Mutations at the interface of a nanobody designed against mL53

The target was the large ribosomal subunit protein mL53 from Gnathostomata, with the sequence: MAAGRRVALRAVRDVTVRFCPFDGNVRSVREFLAAIGTEKARLTNSNCQIVADVRHDTSEPVVNVTFNDGEKLTMKGTNLTFKELISFFSERCAMKGDPQAQETMVSK

The starting nanobody, numbered sequentially along its chain, was: QLQLVESGGGLVQAGGSMRLSCAASGSISGYLTGWHRQAPGKQRELVAAIDDVLTLYDDSVKGRFTISRDNTKNTVYLQMNSLKVEDTAVYYCARLDYDRGNKIYWGQGTQVTVSS

Here is the predicted structure of the unmutated complex.
């Protein structure tokens, strides 16, 4: 499962991952940031801007995605696992015609 | 018990450079290790952090500070360039052990003073 999963950013204009890295409830969003920031993922769209919005104020972790068509996706990471974050993200990319995102959704 | 020992702090002129080291008594691989700072009368704030995959910086230090590590020496470094008076603070090394309840280990801190 994890070894075969690939992230594709073709439909994505930008992603901001806001989190407090030393808080206890941020592992899922930190893993999400790492997964979308890999060389393989970045090569799917070199124009996609990925930003780590590093906080230290105990604010809740949030992933904000803006797609090329202007649609926005907000995922509140407090109660979402890494797997759920990837699934929601990939579902939206698949709806926008990214064939690699469709492969990710089928893996379950 | 994990110990974190900071070194390298001191007095430096504005515009100067300084390198901090944080030696850990155990492995840093697999953990998030980083630097926080606390200026007088202010809350402690994250400066930079590094793990096996990510390197993270507060916006106030991007382009001026570089965090790095040497896993064979269990040591994390903070290279601080173009120092400003606003960087004056006690700098603390911290490690997050997210395998066991997200416990944070803190060093004793090292004073960095930037004079104009």
């Amino acid at each position: 499962m994890a070894a075969g999963r690939r992230v594709a950013l073709r439909a994505v204009r930008d992603v901001t991952v806001r989190f407090c890295p030393f808080d206890g409830n941020v592992r899922s969003v930190r893993e999400f940031l790492a997964a979308i920031g890999t060389e393989k993922a970045r090569l799917t769209n070199s124009n996609c801007q990925i930003v780590a919005d590093v906080r230290h104020d105990t604010s809740e972790p949030v992933v904000n995605v803006t797609f090329n068509d202007g649609e926005k996706l907000t995922m509140k990471g407090t109660n979402l696992t890494f797997k759920e974050l990837i699934s929601f993200f990939s579902e939206r990319c698949a709806m926008k015609g990214d064939p690699q995102a469709q492969e990710t959704m089928v893996s379950k | 018990q994990l110990q974190l020992v900071e070194s390298g702090g001191g007095l430096v002129q504005a515009g100067g450079s300084m390198r901090l080291s944080c030696a850990a008594s155990g492995s840093i691989s697999g953990y998030l290790t980083g630097w926080h700072r606390q200026a007088p009368g202010k809350q402690r704030e994250l400066v930079a952090a590094i793990d096996d995959v990510l390197t993270l910086y507060d916006d106030s230090v991007k382009g001026r500070f570089t965090i790095s590590r040497d896993n064979t020496k269990n040591t994390v470094y903070l290279q601080m360039n173009s120092l400003k008076v606003e960087d004056t603070a006690v700098y603390y090394c911290a490690r997050l052990d997210y395998d066991r309840g997200n416990k944070i280990y803190w060093g004793q801190g090292t004073q960095v003073t930037v004079s104009s």

All structures and outcomes described here were computed, and none came from a measurement.

The first mutant changed aspartate 58 to glutamate in the binder's CDR2, and it came out behind the starting design in the prediction. Asp58 had only grazed the target's Val54 and His56, and Glu58 held no consistent contact at all. Since the charge was unchanged, the longer, more flexible side chain may have fitted this edge of the interface less well.

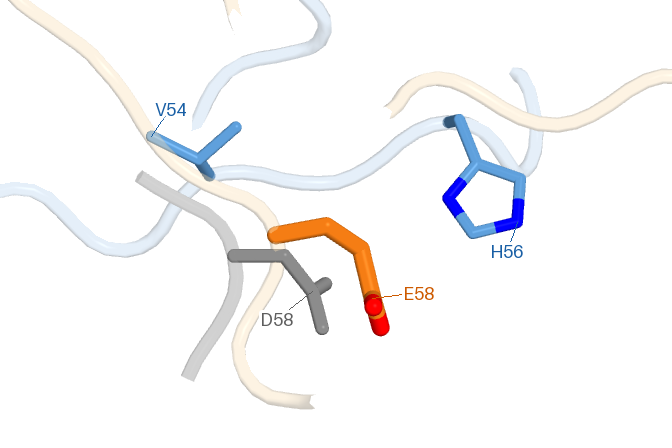
Aspartate 58 to glutamate near the target's Val54 and His56, with the old side chain in gray, the new one in orange and target residues in blue. Here and below, any dashes link polar atoms that lie close in one sampled model; a bond that most other predictions lack is treated as absent in the text.

Mutating isoleucine 104 to leucine in CDR3 was predicted to diminish binding greatly. Ile104 had rested against the target's Phe22, whereas the leucine mutant could not be placed on the target with confidence. The two side chains differ only in branching, which suggests that shape mattered beside this aromatic ring and that hydrophobicity alone was insufficient.

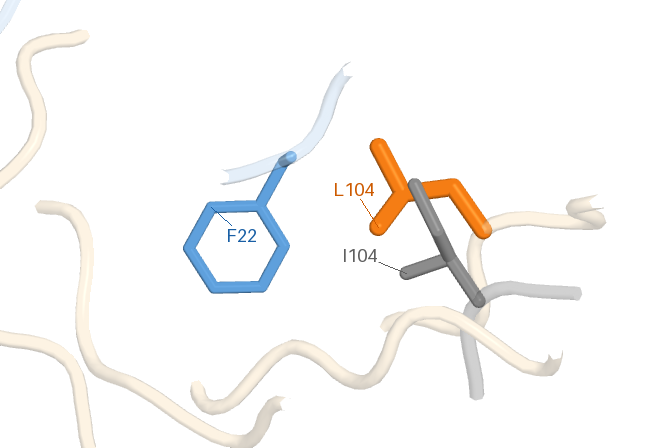
Isoleucine 104 to leucine, with the target's Phe22.

The mutation of tyrosine 98 to arginine, also in CDR3, came out ahead in the prediction and gave a new best design so far. Tyr98 had lain against the target's Arg30, while Arg98 formed hydrogen bonds to the target backbone at Pro21 and Asp23. Arginine is a long and versatile hydrogen bond donor, and these bonds apparently outweighed the cost of bringing a positive charge close to Arg30.

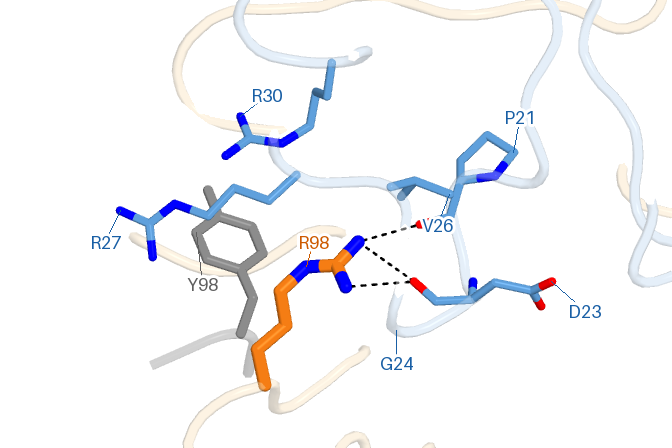
Tyrosine 98 to arginine, with target residues including Pro21, Asp23 and Arg30.

With Arg98 in place, changing aspartate 58 to isoleucine was predicted to boost binding, and this mutation was also carried forward. Both side chains made only marginal contact with the target's Val54, and the binder's framework residue Leu46 lost its own contact with that valine. The contacts therefore did not explain the gain.

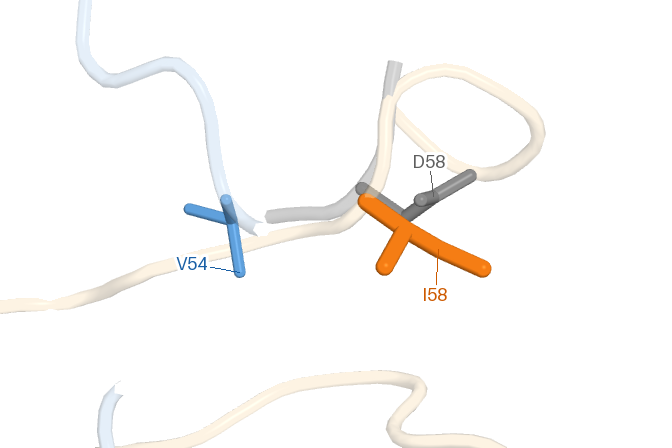
Aspartate 58 to isoleucine, with the target's Val54.

In CDR1, leucine 32 to asparagine came out far behind the best design so far in the prediction. Leu32 had covered the target's Pro21 and Phe22, and no reliable complex emerged for the mutant. Asparagine is similar in size to leucine, but its polar amide was probably a poor partner for these two nonpolar rings.

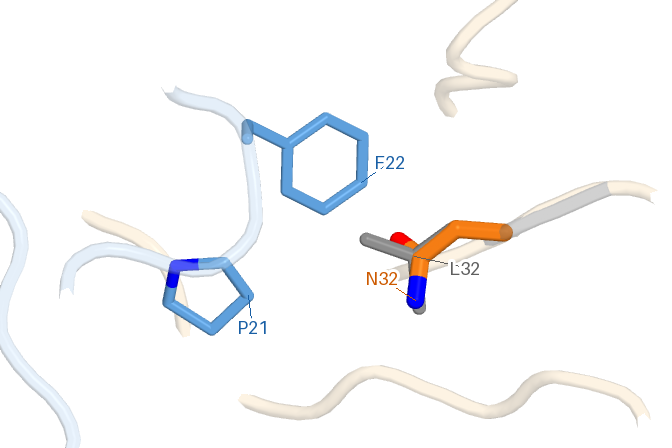
Leucine 32 to asparagine, laid onto the earlier design's pose beside the target's Pro21 and Phe22.

Changing asparagine 102 to tyrosine in CDR3 was predicted to diminish binding. Where Asn102 had merely brushed the target's Gly24, Tyr102 lay along Phe22, Asp23 and Gly24 and formed a hydrogen bond to the Phe22 backbone. However, the binder's Arg98 lost its hydrogen bond to the target's Pro21. The two large side chains may have competed for the same loop, so that the added contact brought no net benefit.

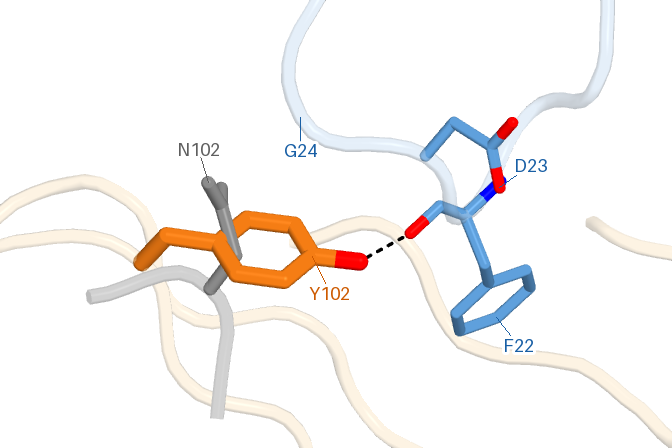
Asparagine 102 to tyrosine, with the target's Phe22, Asp23 and Gly24.

Predicted binding was sharply diminished by leucine 96 to tyrosine. This CDR3 leucine had been one of several binder side chains surrounding the target's Phe22, and the mutant had no dependable placement on the target. A larger, rigid ring bearing a hydroxyl group may have taken up space that Phe22 needed.

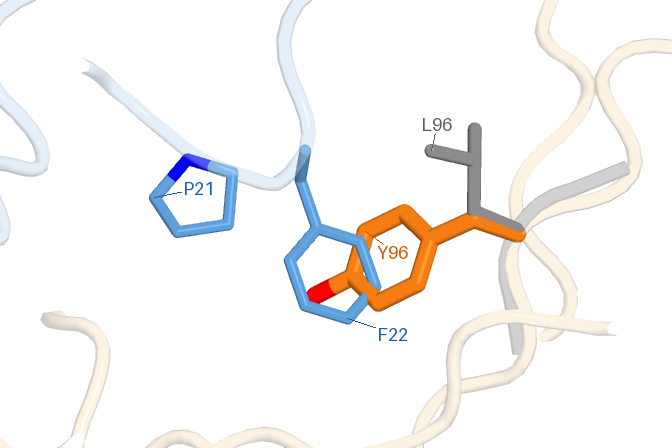
Leucine 96 to tyrosine, laid onto the earlier design's pose beside the target's Pro21 and Phe22.

The next mutant combined leucine 32 to serine, aspartate 51 to glutamate, leucine 54 to glutamate and alanine 94 to tyrosine, and it came out far behind in the prediction. The binder's Leu32 and Ala94 had both met the target's Phe22, with Leu32 also reaching Pro21. In CDR2, Asp51 had formed a salt bridge with the target's Arg30, and Leu54 had leaned on the target helix at Arg30, Leu33 and Ala34. The mutant yielded no trustworthy arrangement of the complex. Making two hydrophobic contacts polar and crowding Phe22 were both plausible causes, but no single mutation could be blamed.

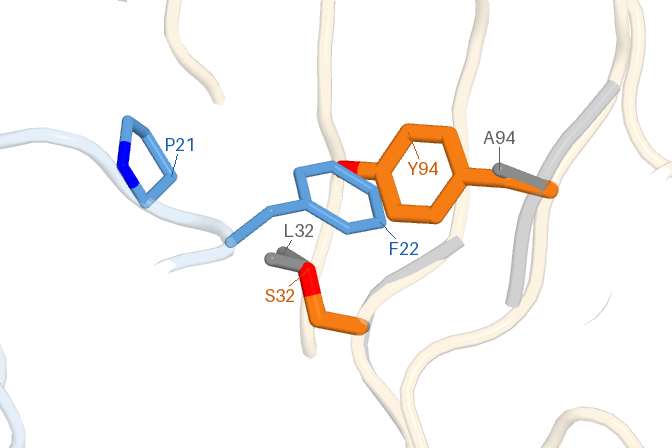
Leucine 32 to serine and alanine 94 to tyrosine, laid onto the earlier design's pose beside the target's Pro21 and Phe22.

Arginine 95 to tryptophan, in CDR3, was predicted to diminish binding. Neither side chain made more than glancing contact with the target's Phe22, although the binder's Leu46 regained its contact with the target's Val54. These contacts offered no clear reason for the loss, and Arg95 was retained.

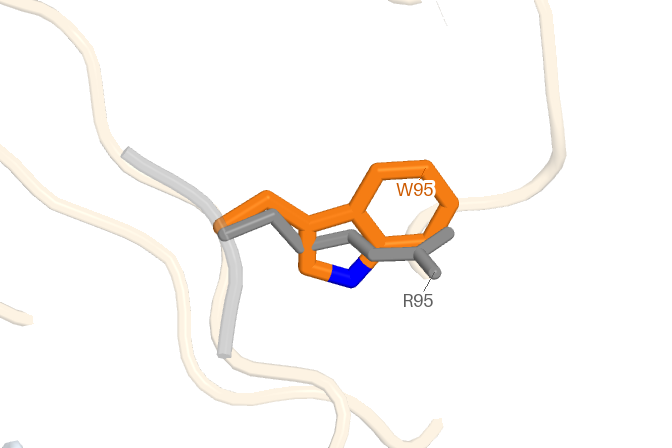
Arginine 95 to tryptophan, with no target residue close enough to be drawn.

Changing arginine 98 to aspartate was predicted to boost binding, and this mutant, which still carried Ile58, became the best design so far. Asp98 gave up the hydrogen bonds to the target's Pro21 and Asp23, but it settled against Arg27 and formed salt bridges with both Arg27 and Arg30 of the target helix. Elsewhere, the binder's Leu32 gained contact with Arg30, and its Lys62 lost a hydrogen bond to the backbone of the target's Ala52. The likeliest source of the gain was that reversing the charge turned repulsion into attraction.

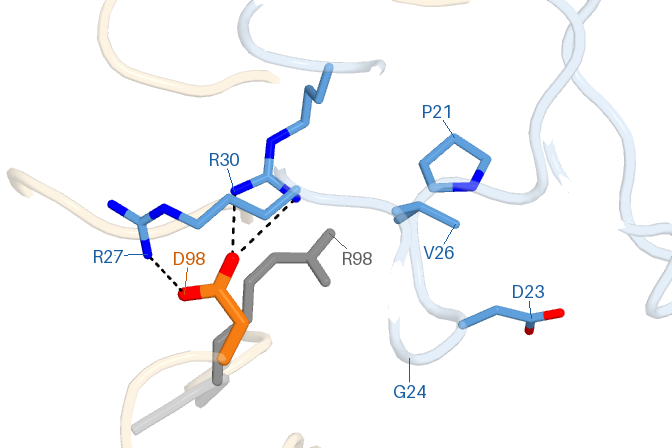
Arginine 98 to aspartate, with target residues including Pro21, Asp23, Arg27 and Arg30.

Against this design, leucine 56 to isoleucine in CDR2 came out far behind in the prediction. Ile56 met the same target residues as Leu56, namely Phe19, Pro21 and Val54, and the binder's Ala49 gained a contact with the target's Phe22. Branching closer to the backbone may have altered the fit in this particular design, but the contacts did not account for so large a loss.

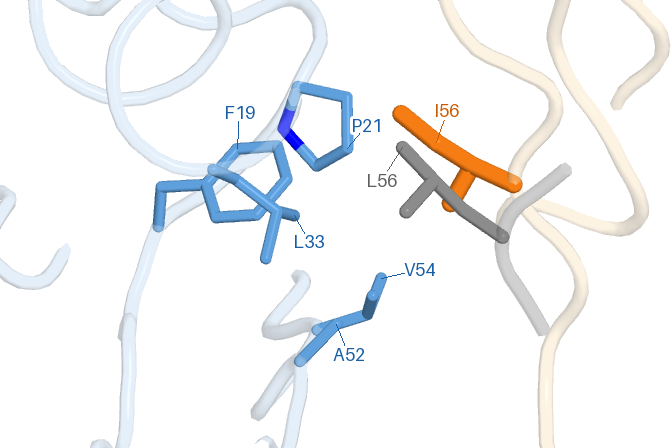
Leucine 56 to isoleucine, with target residues including Phe19, Pro21 and Val54.

Threonine 33 to isoleucine left predicted binding essentially unchanged and was not kept. This CDR1 position only skimmed the target's Phe22 before and after the mutation, so the more hydrophobic side chain presumably had little surface to bury.

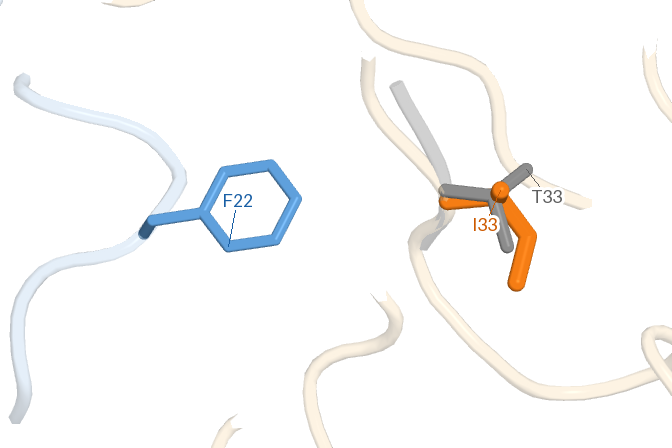
Threonine 33 to isoleucine, with the target's Phe22.

The mutation of leucine 56 to histidine was predicted to diminish binding severely. The histidine kept contact with the target's Val54 but lost Phe19 and Pro21. The binder's Leu54 also left the target's Arg30, Leu33 and Ala34 for Phe19 and Val54, while the backbone of the binder's Gly30 gained a hydrogen bond to Arg30. The polar ring seemed to cover the hydrophobic patch poorly, with Leu54 filling in at the expense of its hold on the helix.

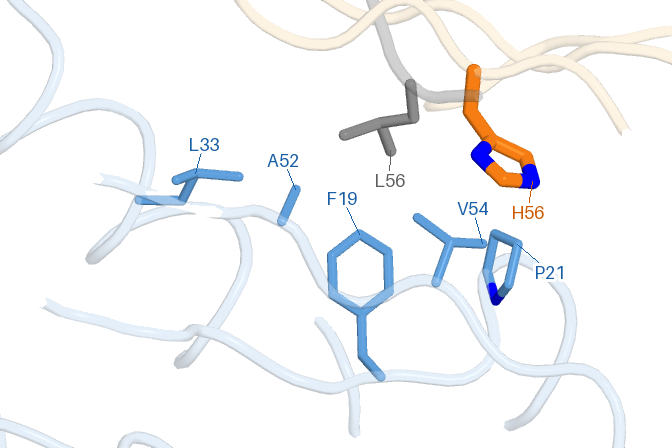
Leucine 56 to histidine, with target residues including Phe19, Pro21, Leu33 and Val54.

Asparagine 102 to aspartate came out about level with the best design so far in the prediction, and the asparagine stayed. Both side chains sat against the target's Gly24. They are nearly identical in shape, and the added charge apparently found no partner.

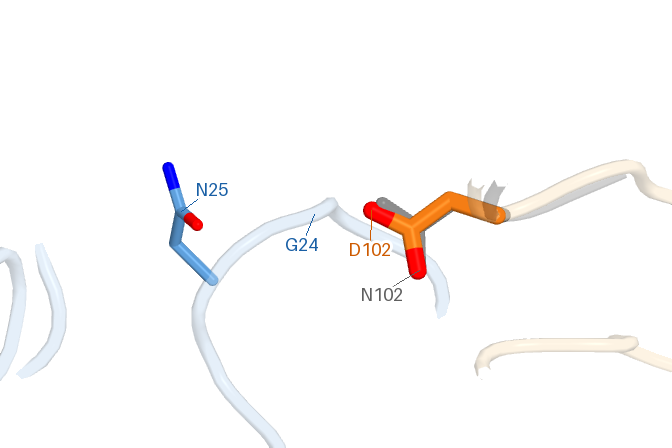
Asparagine 102 to aspartate, with the target's Gly24 and Asn25.

Changing leucine 32 to tryptophan put the mutant far behind in the prediction. Trp32 preserved the contacts with the target's Pro21, Phe22 and Arg30 and added a hydrogen bond to the Pro21 backbone, but the binder's Leu54 lost contact with Arg30. The bulky indole may have disturbed its neighbours. Together with the asparagine mutant, this suggested that position 32 needed both nonpolar character and moderate size.

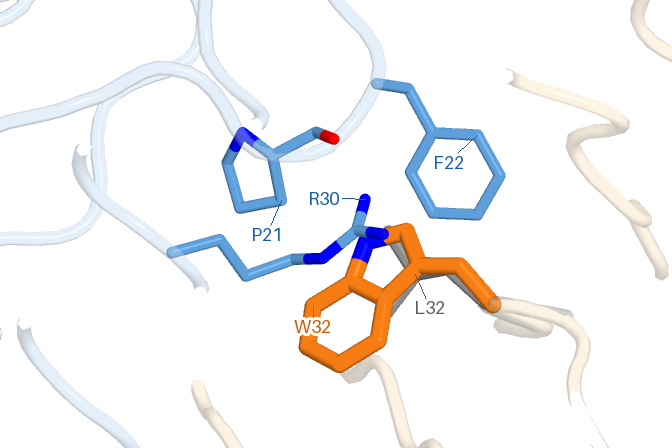
Leucine 32 to tryptophan, with the target's Pro21, Phe22 and Arg30.

Isoleucine 104 to phenylalanine was predicted to diminish binding by a wide margin. The isoleucine had bordered the target's Phe22, and with phenylalanine in its place the binder's position on the target became uncertain. As leucine had fared similarly, the site appeared to depend on the particular shape of isoleucine.

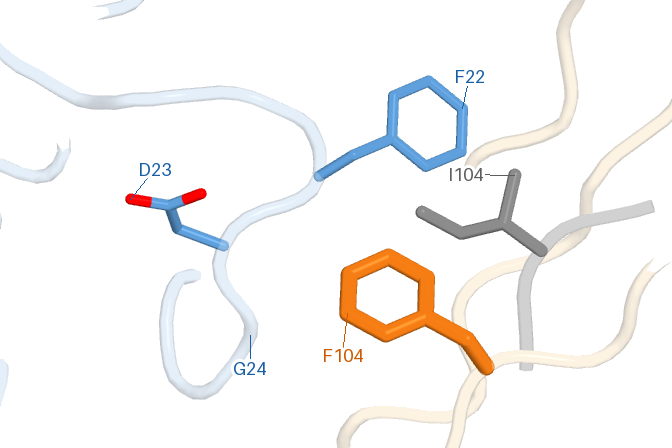
Isoleucine 104 to phenylalanine, with the target's Phe22, Asp23 and Gly24.

A mutant combining aspartate 51 to glutamate, leucine 56 to isoleucine, isoleucine 58 to aspartate and aspartate 98 to glutamine came out ahead in the prediction and became the best design so far. Glu51 maintained the salt bridge with the target's Arg30. Ile56 stayed on the target's Phe19 and Pro21 but exchanged Val54 for Arg30, and Asp58 replaced a faint contact with Val54 by a hydrogen bond to the target's His56. Gln98 remained against the target's Arg27, with a hydrogen bond to Arg30 in place of the earlier salt bridges.

Elsewhere in this mutant, the binder's Lys62 recovered its hydrogen bond to the backbone of the target's Ala52, its Asp59 came near the similarly charged target Asp53, and its Val53 lost contact with the target's Ala34. The gain could not be assigned to any one mutation. Ile56 alone had been very unfavorable, and Asp58 had earlier been bettered by isoleucine, so the effects of these residues probably depended on their neighbours.

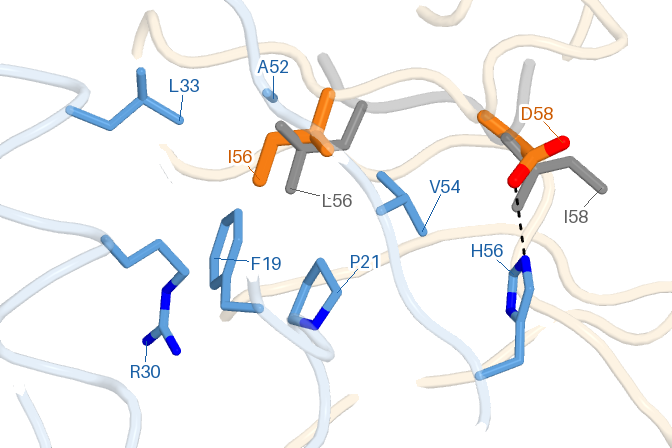
Leucine 56 to isoleucine and isoleucine 58 to aspartate, with target residues including Phe19, Pro21, Arg30, Val54 and His56.

In this background, aspartate 58 to threonine was predicted to diminish binding and was not adopted. The hydrogen bond to the target's His56 gave way to slight contacts with Val54 and His56, and the binder's Lys62 again lost its bond to the target's Ala52. Threonine seemed unable to sustain the polar contacts that accompanied aspartate in this design.

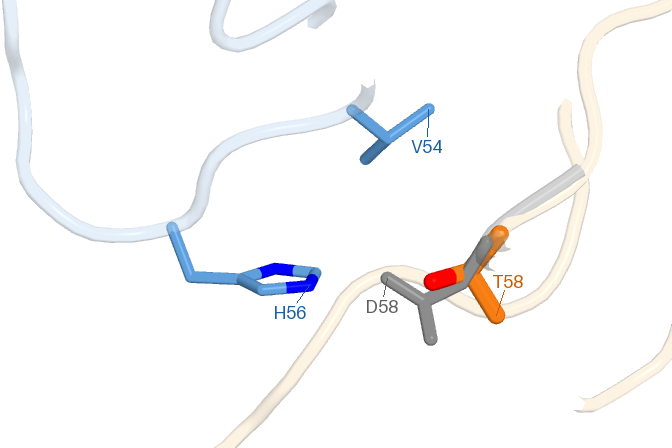
Aspartate 58 to threonine, with the target's Val54 and His56.

The best design overall thus differed from the start by aspartate 51 to glutamate, leucine 56 to isoleucine and tyrosine 98 to glutamine, position 58 having returned to aspartate. It came out far ahead of the starting nanobody in the prediction, and its interface was modelled with confidence. Its sequence was: QLQLVESGGGLVQAGGSMRLSCAASGSISGYLTGWHRQAPGKQRELVAAIEDVLTIYDDSVKGRFTISRDNTKNTVYLQMNSLKVEDTAVYYCARLDQDRGNKIYWGQGTQVTVSS

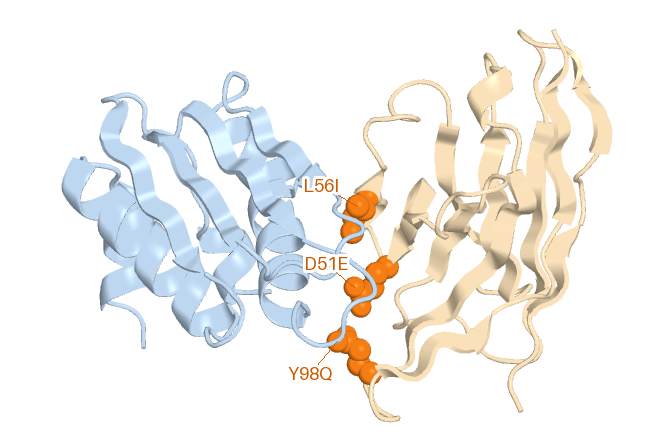
The whole final complex, with the target in pale blue, the binder in pale orange and the side chains that differ from the start as orange spheres.

Taken together, the predictions favored a closely fitting, largely nonpolar surround for the target's Pro21 and Phe22, supplied by the binder's Leu32, His36, Leu46, Ala94, Leu96 and Ile104. Leucine at positions 32 and 96 and isoleucine at 104 were strongly preferred to every replacement tried. The best design also placed aliphatic side chains on the neighbouring surface, with Leu54 against the target helix and Ile56 over the target's Phe19 and Pro21, although isoleucine was favored there only in combination with other mutations.

Around this core, the predictions favored acidic or neutral polar partners for the target's Arg27 and Arg30, with a carboxylate at binder position 51 and either aspartate or, in the final combination, glutamine at 98. The preference at binder position 58 depended on context, with aspartate favored over threonine where it reached the target's His56, and the mutations at 33, 95 and 102 brought no benefit. The changes to avoid, on this computed evidence, were polar side chains on the hydrophobic patch, larger aromatic rings around Phe22, and isolated changes of branching at binder positions 56 and 104.